Designing a minibinder against a Methanosalsum ThiamineS protein

The target was a ThiamineS protein from Methanosalsum, and the sequence used may be one domain of it.

Target sequence: MSKKINLKLLMGNKSEKKMDVDDECTYEELLNILDINPETVLVLNNGQAVPLDEIIDSGDLTILKIVSGG

The starting design was a helical minibinder of 87 residues: NPPLYSEEDNQRMIEIIQDLGYIYKMLARAKEAGETEVSEDTINRVEELRRMAMDLIENGMVEEDLKVLAIKLLAAVEELIEEIKNQ

Here is the predicted structure of the unmutated complex.
Amino acid sequence: MSKKINLKLLMGNKSEKKMDVDDECTYEELLNILDINPETVLVLNNGQAVPLDEIIDSGDLTILKIVSGG
Amino acid sequence: NPPLYSEEDNQRMIEIIQDLGYIYKMLARAKEAGETEVSEDTINRVEELRRMAMDLIENGMVEEDLKVLAIKLLAAVEELIEEIKNQ
């Protein structure tokens, strides 16, 4: 079965994406589907960093590109 | 209706959030490694990012969800610093 998720992508400019994922999809698997290197991002569920091997618990998901310096 | 947000201010906040994210991941690794100190440079950078974020919240035109995220991520970074110092 599948479930719908809403993503905020903070990978430069802010963008939003809606997609369907398998009910047992993990955050790591989501990053693989999106072709995103997990070392380059922080995944947040309702503002909290999540372990990538955890099954996606629907909420306010953000994929945040990590940027050093400023 | 006039726009509630400035694209420039949003972008400035996104950059702050991204910098905080980098620091969060660095600190999480430091905690996993059993480190008990956080460099003064890191502490000063977090304080600088806090000031910049609060200035944008108070004086800028940033989307609400970005303001909430910045506040939550700041709190998470500051908690990690405290956890490292106390382990």
């Amino acid at each position: 079965m599948s479930k719908k998720i809403n993503l905020k992508l903070l990978m430069g400019n802010k963008s939003e994406k809606k997609m369907d994922v398998d009910d047992e999809c993990t955050y790591e698997e989501l990053l693989n589907i999106l072709d995103i290197n997990p070392e380059t991002v922080l995944v947040l569920n309702n503002g909290q960093a999540v372990p990538l091997d955890e099954i996606i618990d629907s909420g306010d998901l953000t994929i945040l590109k990590i940027v050093s310096g400023g | 209706n006039p726009p509630l947000y400035s694209e420039e201010d949003n972008q400035r906040m996104i950059e702050i959030i991204q910098d905080l994210g980098y620091i969060y991941k660095m600190l999480a690794r430091a905690k996993e490694a059993g480190e008990t100190e956080v460099s003064e440079d890191t502490i000063n950078r977090v304080e600088e990012l806090r000031r910049m974020a609060m200035d944008l919240i108070e004086n800028g035109m940033v989307e609400e969800d970005l303001k909430v995220l910045a506040i939550k991520l700041l709190a998470a970074v500051e908690e990690l610093i405290e956890e490292i110092k106390n382990q």

The site on the target included a nonpolar patch of strand residues, Leu10, Leu42, Leu44 and Leu64. Around it lay the charged Lys8, Lys14 and Glu16, neighbouring loops, and a tail running from Ile66 to Gly69. The binder faced this surface mainly with its first and third helices. All structures and outcomes described here were computed, and none was measured in an experiment. Each round was built on the best design so far and compared with it.

The first round made the replacements Q18S+K25V in the binder's first helix, and the modelled interface improved. Gln18 had hydrogen-bonded to the backbone of target Leu10 and packed against Leu64 and Val67, whereas the shorter serine bonded to the backbone of Lys65. Valine gave up the bonds from Lys25 to the target backbone at Pro38 and Val41 but stayed against Ile66, a suitably nonpolar partner. Elsewhere, binder Gln11, Ile14 and Lys72 gained contacts with target Gly12, Asn13 and Asn46, respectively. The pair was carried forward, though neither replacement could be credited alone.

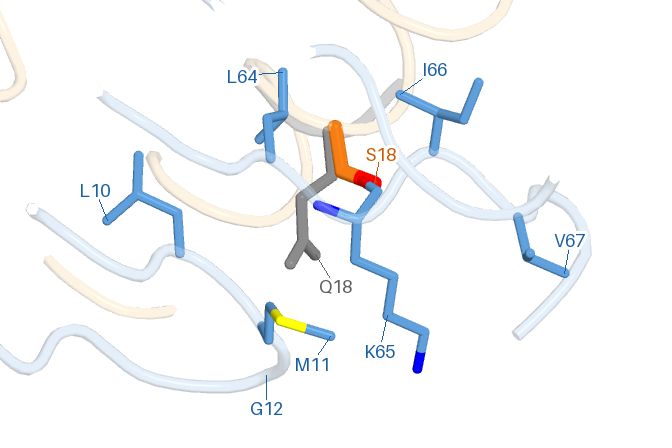
Q18S near target Leu10, Leu64, Lys65 and Val67, with the old side chain gray, the new one orange and target residues blue. Throughout, dashed lines are the polar contacts of just the one model drawn; the text follows the consensus of the predictions, so the two can differ.

With Y24E, also in the first helix, the modelled interface deteriorated sharply. The tyrosine ring had rested on target Leu42 and Ala49, which glutamate hardly reached, and binder Val25 lost its contact with Ile66. A charged group was probably a poor substitute for a broad ring over this nonpolar surface. Tyr24 stayed.

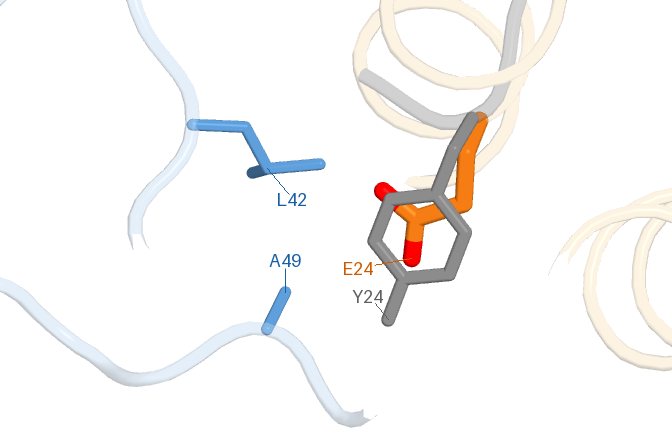
Y24E beside target Leu42 and Ala49.

Next came P2N, which left the modelled interface essentially unchanged. Neither residue made lasting contact with the target from this loop at the start of the binder, and the proline was retained.

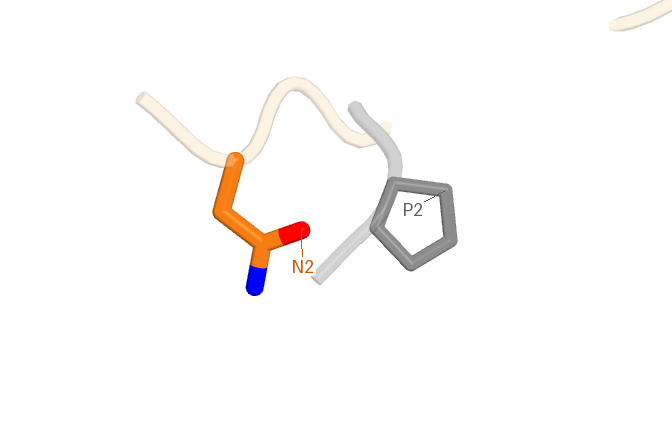
P2N, with the old binder laid onto the new pose and no target residue close enough to draw.

Y22F, in the first helix, made little difference to the modelled interface. Tyrosine had packed against target Ser68, while phenylalanine leaned on Ile66. The hydroxyl seemed dispensable, but removing it brought no advantage, so Tyr22 remained.

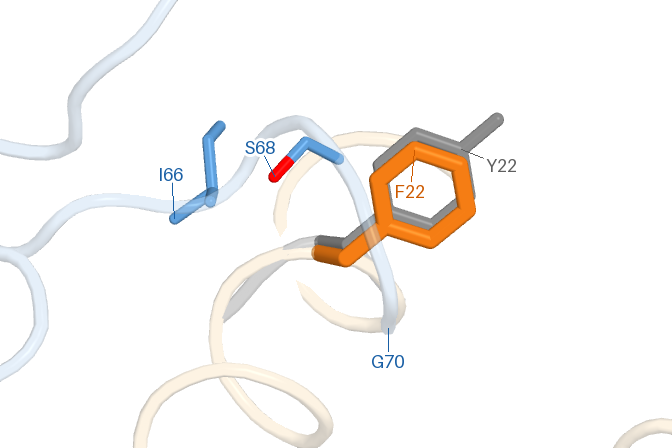
Y22F near target Ile66, Ser68 and Gly70.

The replacement E63N caused a large deterioration in the modelled interface. From the loop before the binder's third helix, Glu63 had formed a salt bridge with target Lys14. Asparagine, shorter and uncharged, only brushed that lysine, which suggested that the charge pairing mattered. The glutamate was kept.

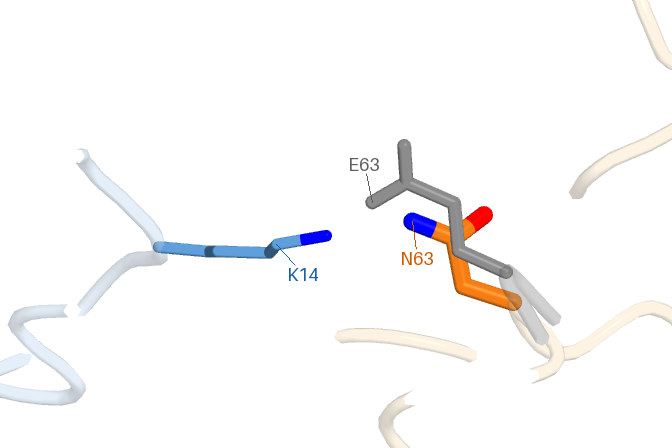
E63N beside target Lys14.

After G21F, the modelled interface deteriorated severely. This glycine in the first helix had only grazed target Leu42, Leu64 and Ile66, and with phenylalanine the binder could no longer be placed with confidence. The likely reason was that the helix lay too close to the target to admit a ring, although an uncertain pose could not confirm this. Gly21 stayed.

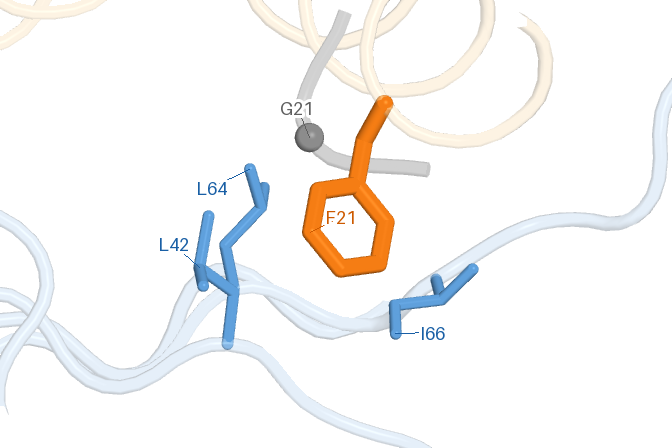
G21F with target Leu42, Leu64 and Ile66.

In the third helix, D65S made the modelled interface deteriorate markedly. Asp65 had formed salt bridges with target Lys8 and Lys14, despite sitting near the like-charged Glu16. Serine offered only a hydrogen bond to Lys14, and binder Ile14 came off target Leu10. Attraction to the lysines apparently outweighed any repulsion from Glu16, and the aspartate was retained.

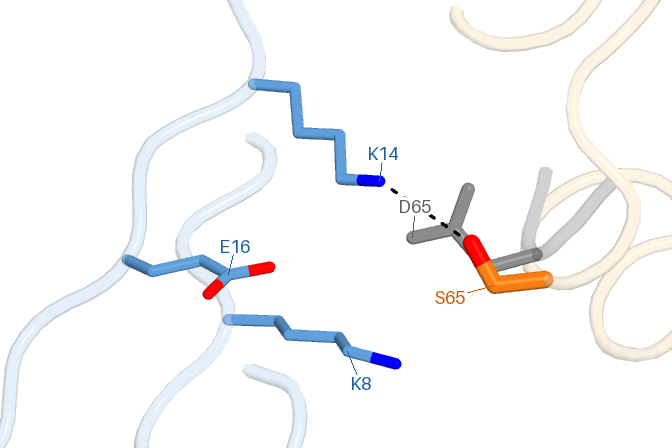
D65S among target Lys8, Lys14 and Glu16.

I17L, in the first helix, improved the modelled interface. Both isoleucine and leucine packed against target Leu64, so the contacts did not explain the gain. Leucine branches farther from the backbone and generally suits helices better, which may have helped. This variant became the best design so far.

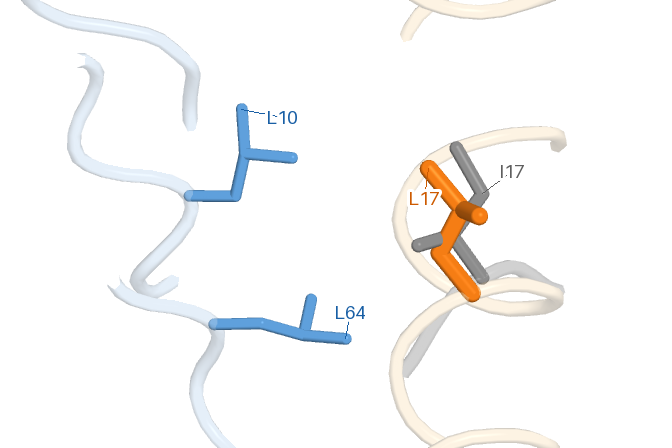
I17L near target Leu10 and Leu64.

The following round combined D19S+Y22L in the first helix, and the modelled interface held about level. Asp19 had only skimmed target Val67 and Gly69, and serine found no steady partner. Leucine gave up the tyrosine's packing on Val67 and Ser68 for a faint touch on Ile66. These contacts with the tail seemed to matter little, and the pair was not adopted.

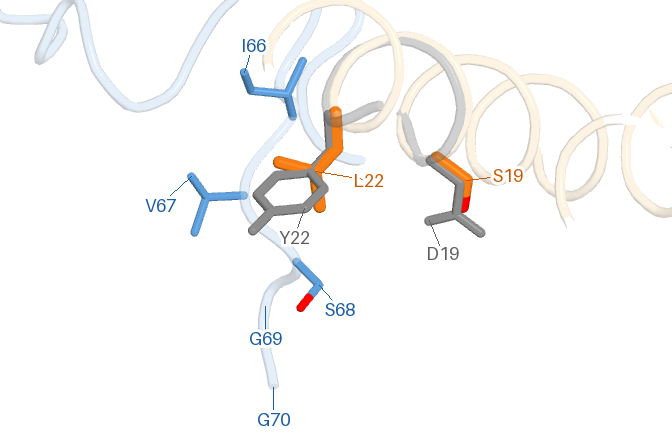
D19S+Y22L along the target tail from Ile66 to Gly70.

With D65L, the modelled interface again deteriorated greatly. Leucine still packed against target Lys8 but could form no salt bridge to it or to Lys14, and binder Leu69 lost its packing on Leu44. A small polar residue and a larger nonpolar one had now both fared badly here, pointing to the negative charge as the shared loss. Asp65 stayed.

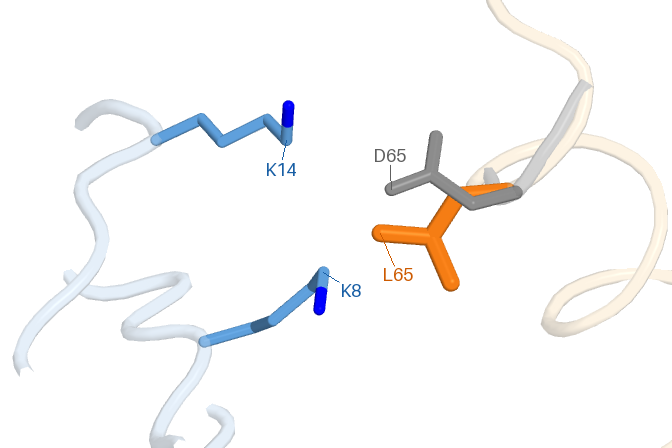
D65L beside target Lys8 and Lys14.

Y22H had no appreciable effect on the modelled interface. Histidine made only glancing contact with target Ile66, in place of the tyrosine's packing on Val67 and Ser68. The position appeared tolerant of a smaller, more polar ring, and the best design so far was left as it was.

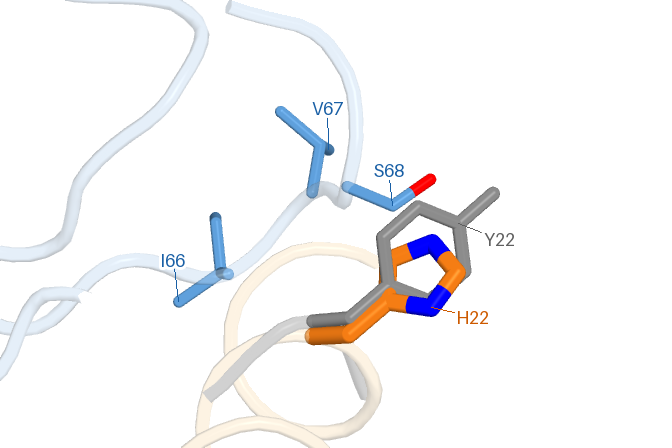
Y22H near target Ile66, Val67 and Ser68.

A steep deterioration of the modelled interface followed L69Y in the third helix. Leucine had packed on target Leu44, whereas tyrosine lay against Gly47 and Thr62 and hydrogen-bonded to the threonine. Binder Ile14 also lost touch with Asn13, and Asp65 no longer sat close to Glu16. The larger ring may have shifted the binder, at a cost that the new hydrogen bond did not repay. Leu69 was kept.

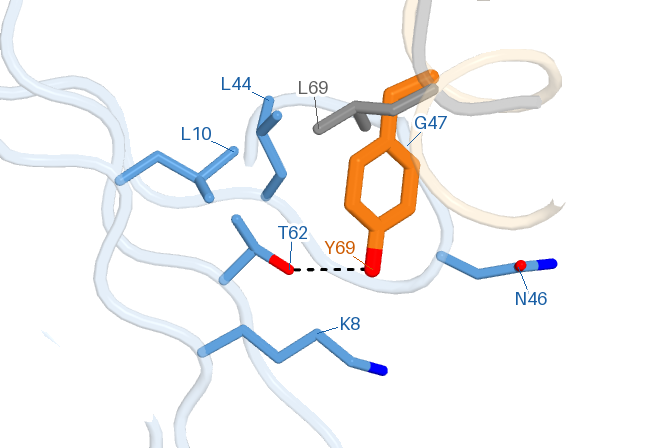
L69Y with target Leu44, Gly47 and Thr62.

Y22F was then tried on the design carrying Leu17, and the modelled interface was much the same. This time phenylalanine scarcely met target Ile66, and the packing on Val67 and Ser68 was gone. The result reinforced the view that position 22 contributed little, and tyrosine remained.

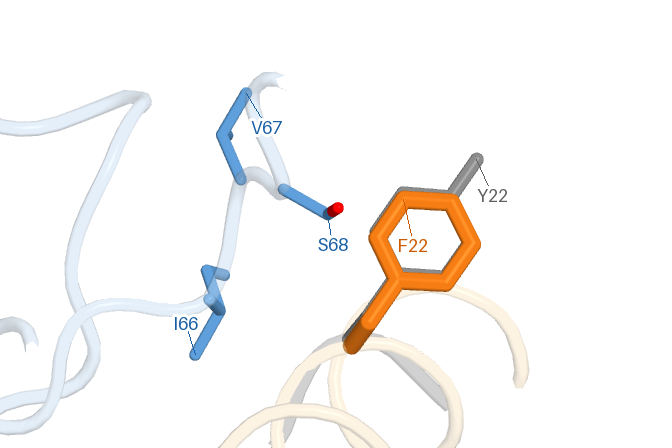
Y22F beside target Ile66, Val67 and Ser68.

The modelled interface improved with D19E. Aspartate had been almost out of reach of target Val67 and Gly69, but glutamate, with the same charge and an extra methylene group, packed against Gly69. Binder Tyr22 also gained packing on Ile66. The added length plausibly helped the first helix engage the tail, and Glu19 joined the best design so far.

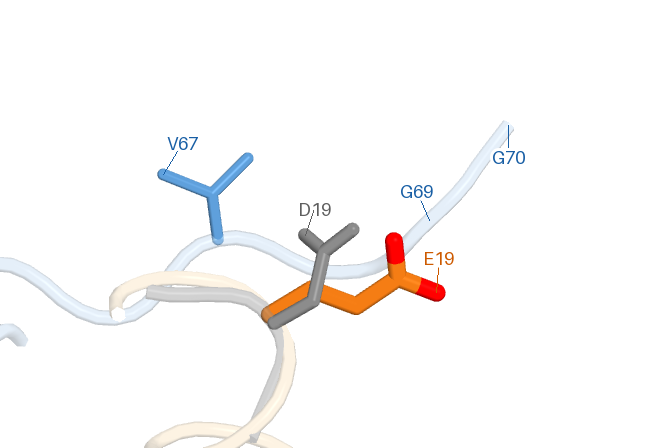
D19E near target Val67, Gly69 and Gly70.

Under S18Y, the modelled interface deteriorated. Serine had hydrogen-bonded to the backbone of target Lys65 and packed on Val67. Tyrosine bonded to the backbone of Gly12 instead and packed on Leu64, Lys65 and Val67, while a backbone-to-backbone bond with Val67 persisted. However, binder Ile14 lost its packing on target Asn13 and Lys14. The bulky ring seemed to gain contacts at its neighbour's expense, so Ser18 was retained.

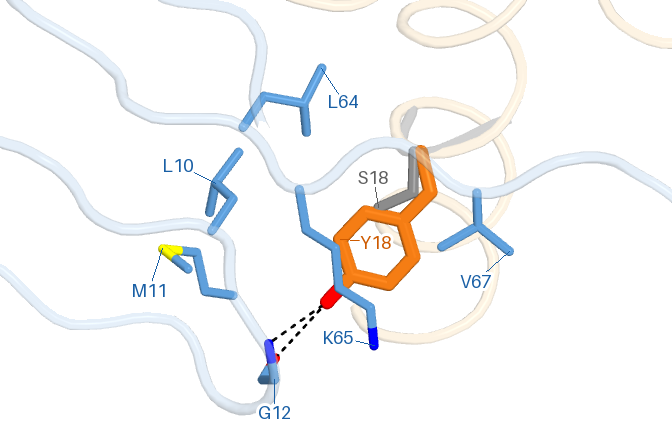
S18Y among target Gly12, Leu64, Lys65 and Val67.

E40R, in the binder's second helix, left the modelled interface about where it had been. Neither side chain engaged the target steadily, which probably explained why even a reversal of charge had so little effect. The replacement was not carried forward.

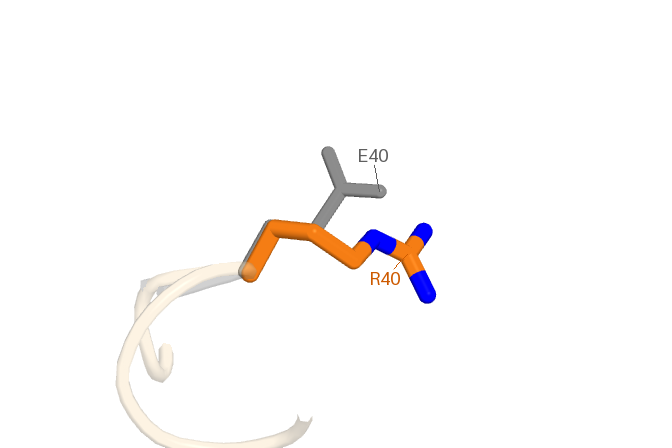
E40R, with no target residue close enough to draw.

When I14V+V25F was introduced into the first helix, the modelled interface deteriorated. Ile14 had packed on target Leu10, Asn13 and Lys14, but the shorter valine reached only Leu10. Phenylalanine packed on Ile66, as Val25 had. The lost reach at position 14 was a plausible cause, though the replacements were not tested separately. Neither was kept.

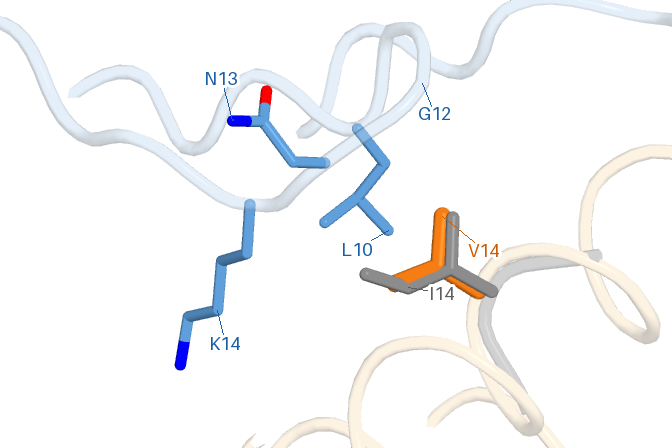
I14V beside target Leu10, Asn13 and Lys14.

K72T, in the third helix, produced no clear change in the modelled interface. The lysine's hydrogen bond to the backbone of target Asn46 gave way to threonine packing on Gly47. Either contact seemed adequate beside this loop, and Lys72 stayed.

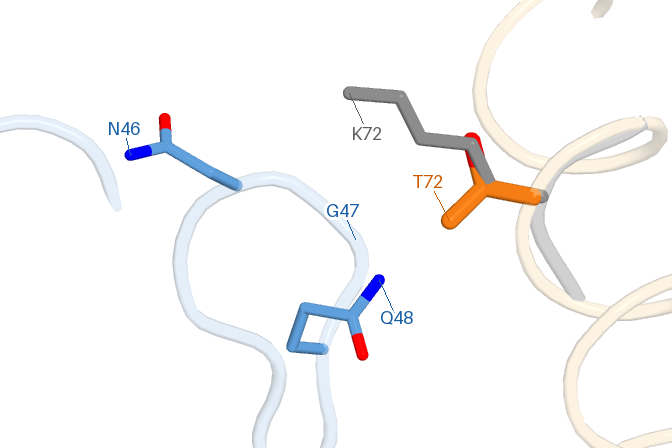
K72T near target Asn46, Gly47 and Gln48.

The best design overall carried I17L+Q18S+D19E+K25V. Its modelled interface was greatly improved over that of the starting design and was predicted with confidence.

Final sequence: NPPLYSEEDNQRMIEILSELGYIYVMLARAKEAGETEVSEDTINRVEELRRMAMDLIENGMVEEDLKVLAIKLLAAVEELIEEIKNQ

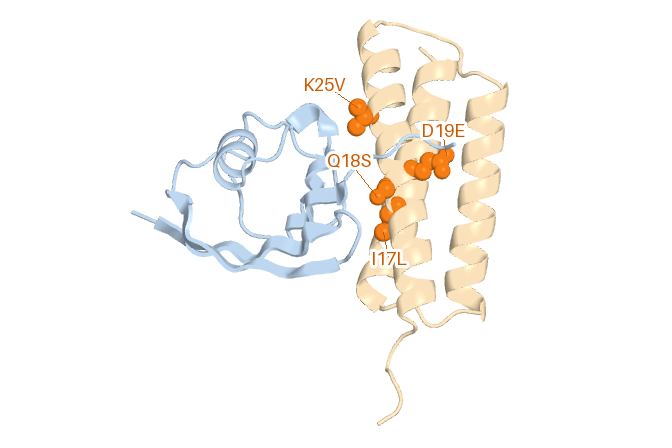
The final complex, with the target pale blue, the binder pale orange and the side chains that differ from the start shown as orange spheres.

For this target, the predictions favored acidic residues at binder positions 63 and 65, where glutamate paired with target Lys14 and aspartate with Lys8 and Lys14. They also favored well-fitted cover of the nonpolar patch, with binder Tyr24 on target Leu42 and Ala49, Leu69 on Leu44, and Leu17 on Leu64. Binder Ile14 and Leu66 covered target Leu10, although the former was changed only in a pair and the latter never varied.

Along the target's last strand and tail, the preferred design had a small serine at position 18 bonding to the backbone, a glutamate at 19 reaching Gly69, and a valine at 25, adopted together with the serine, against Ile66. Positions 2, 22, 40 and 72 tolerated the replacements tried. The predictions argued against removing either acidic partner of the lysines, putting an acid at 24, or placing a large ring at 18, at 69 or in the space left by Gly21.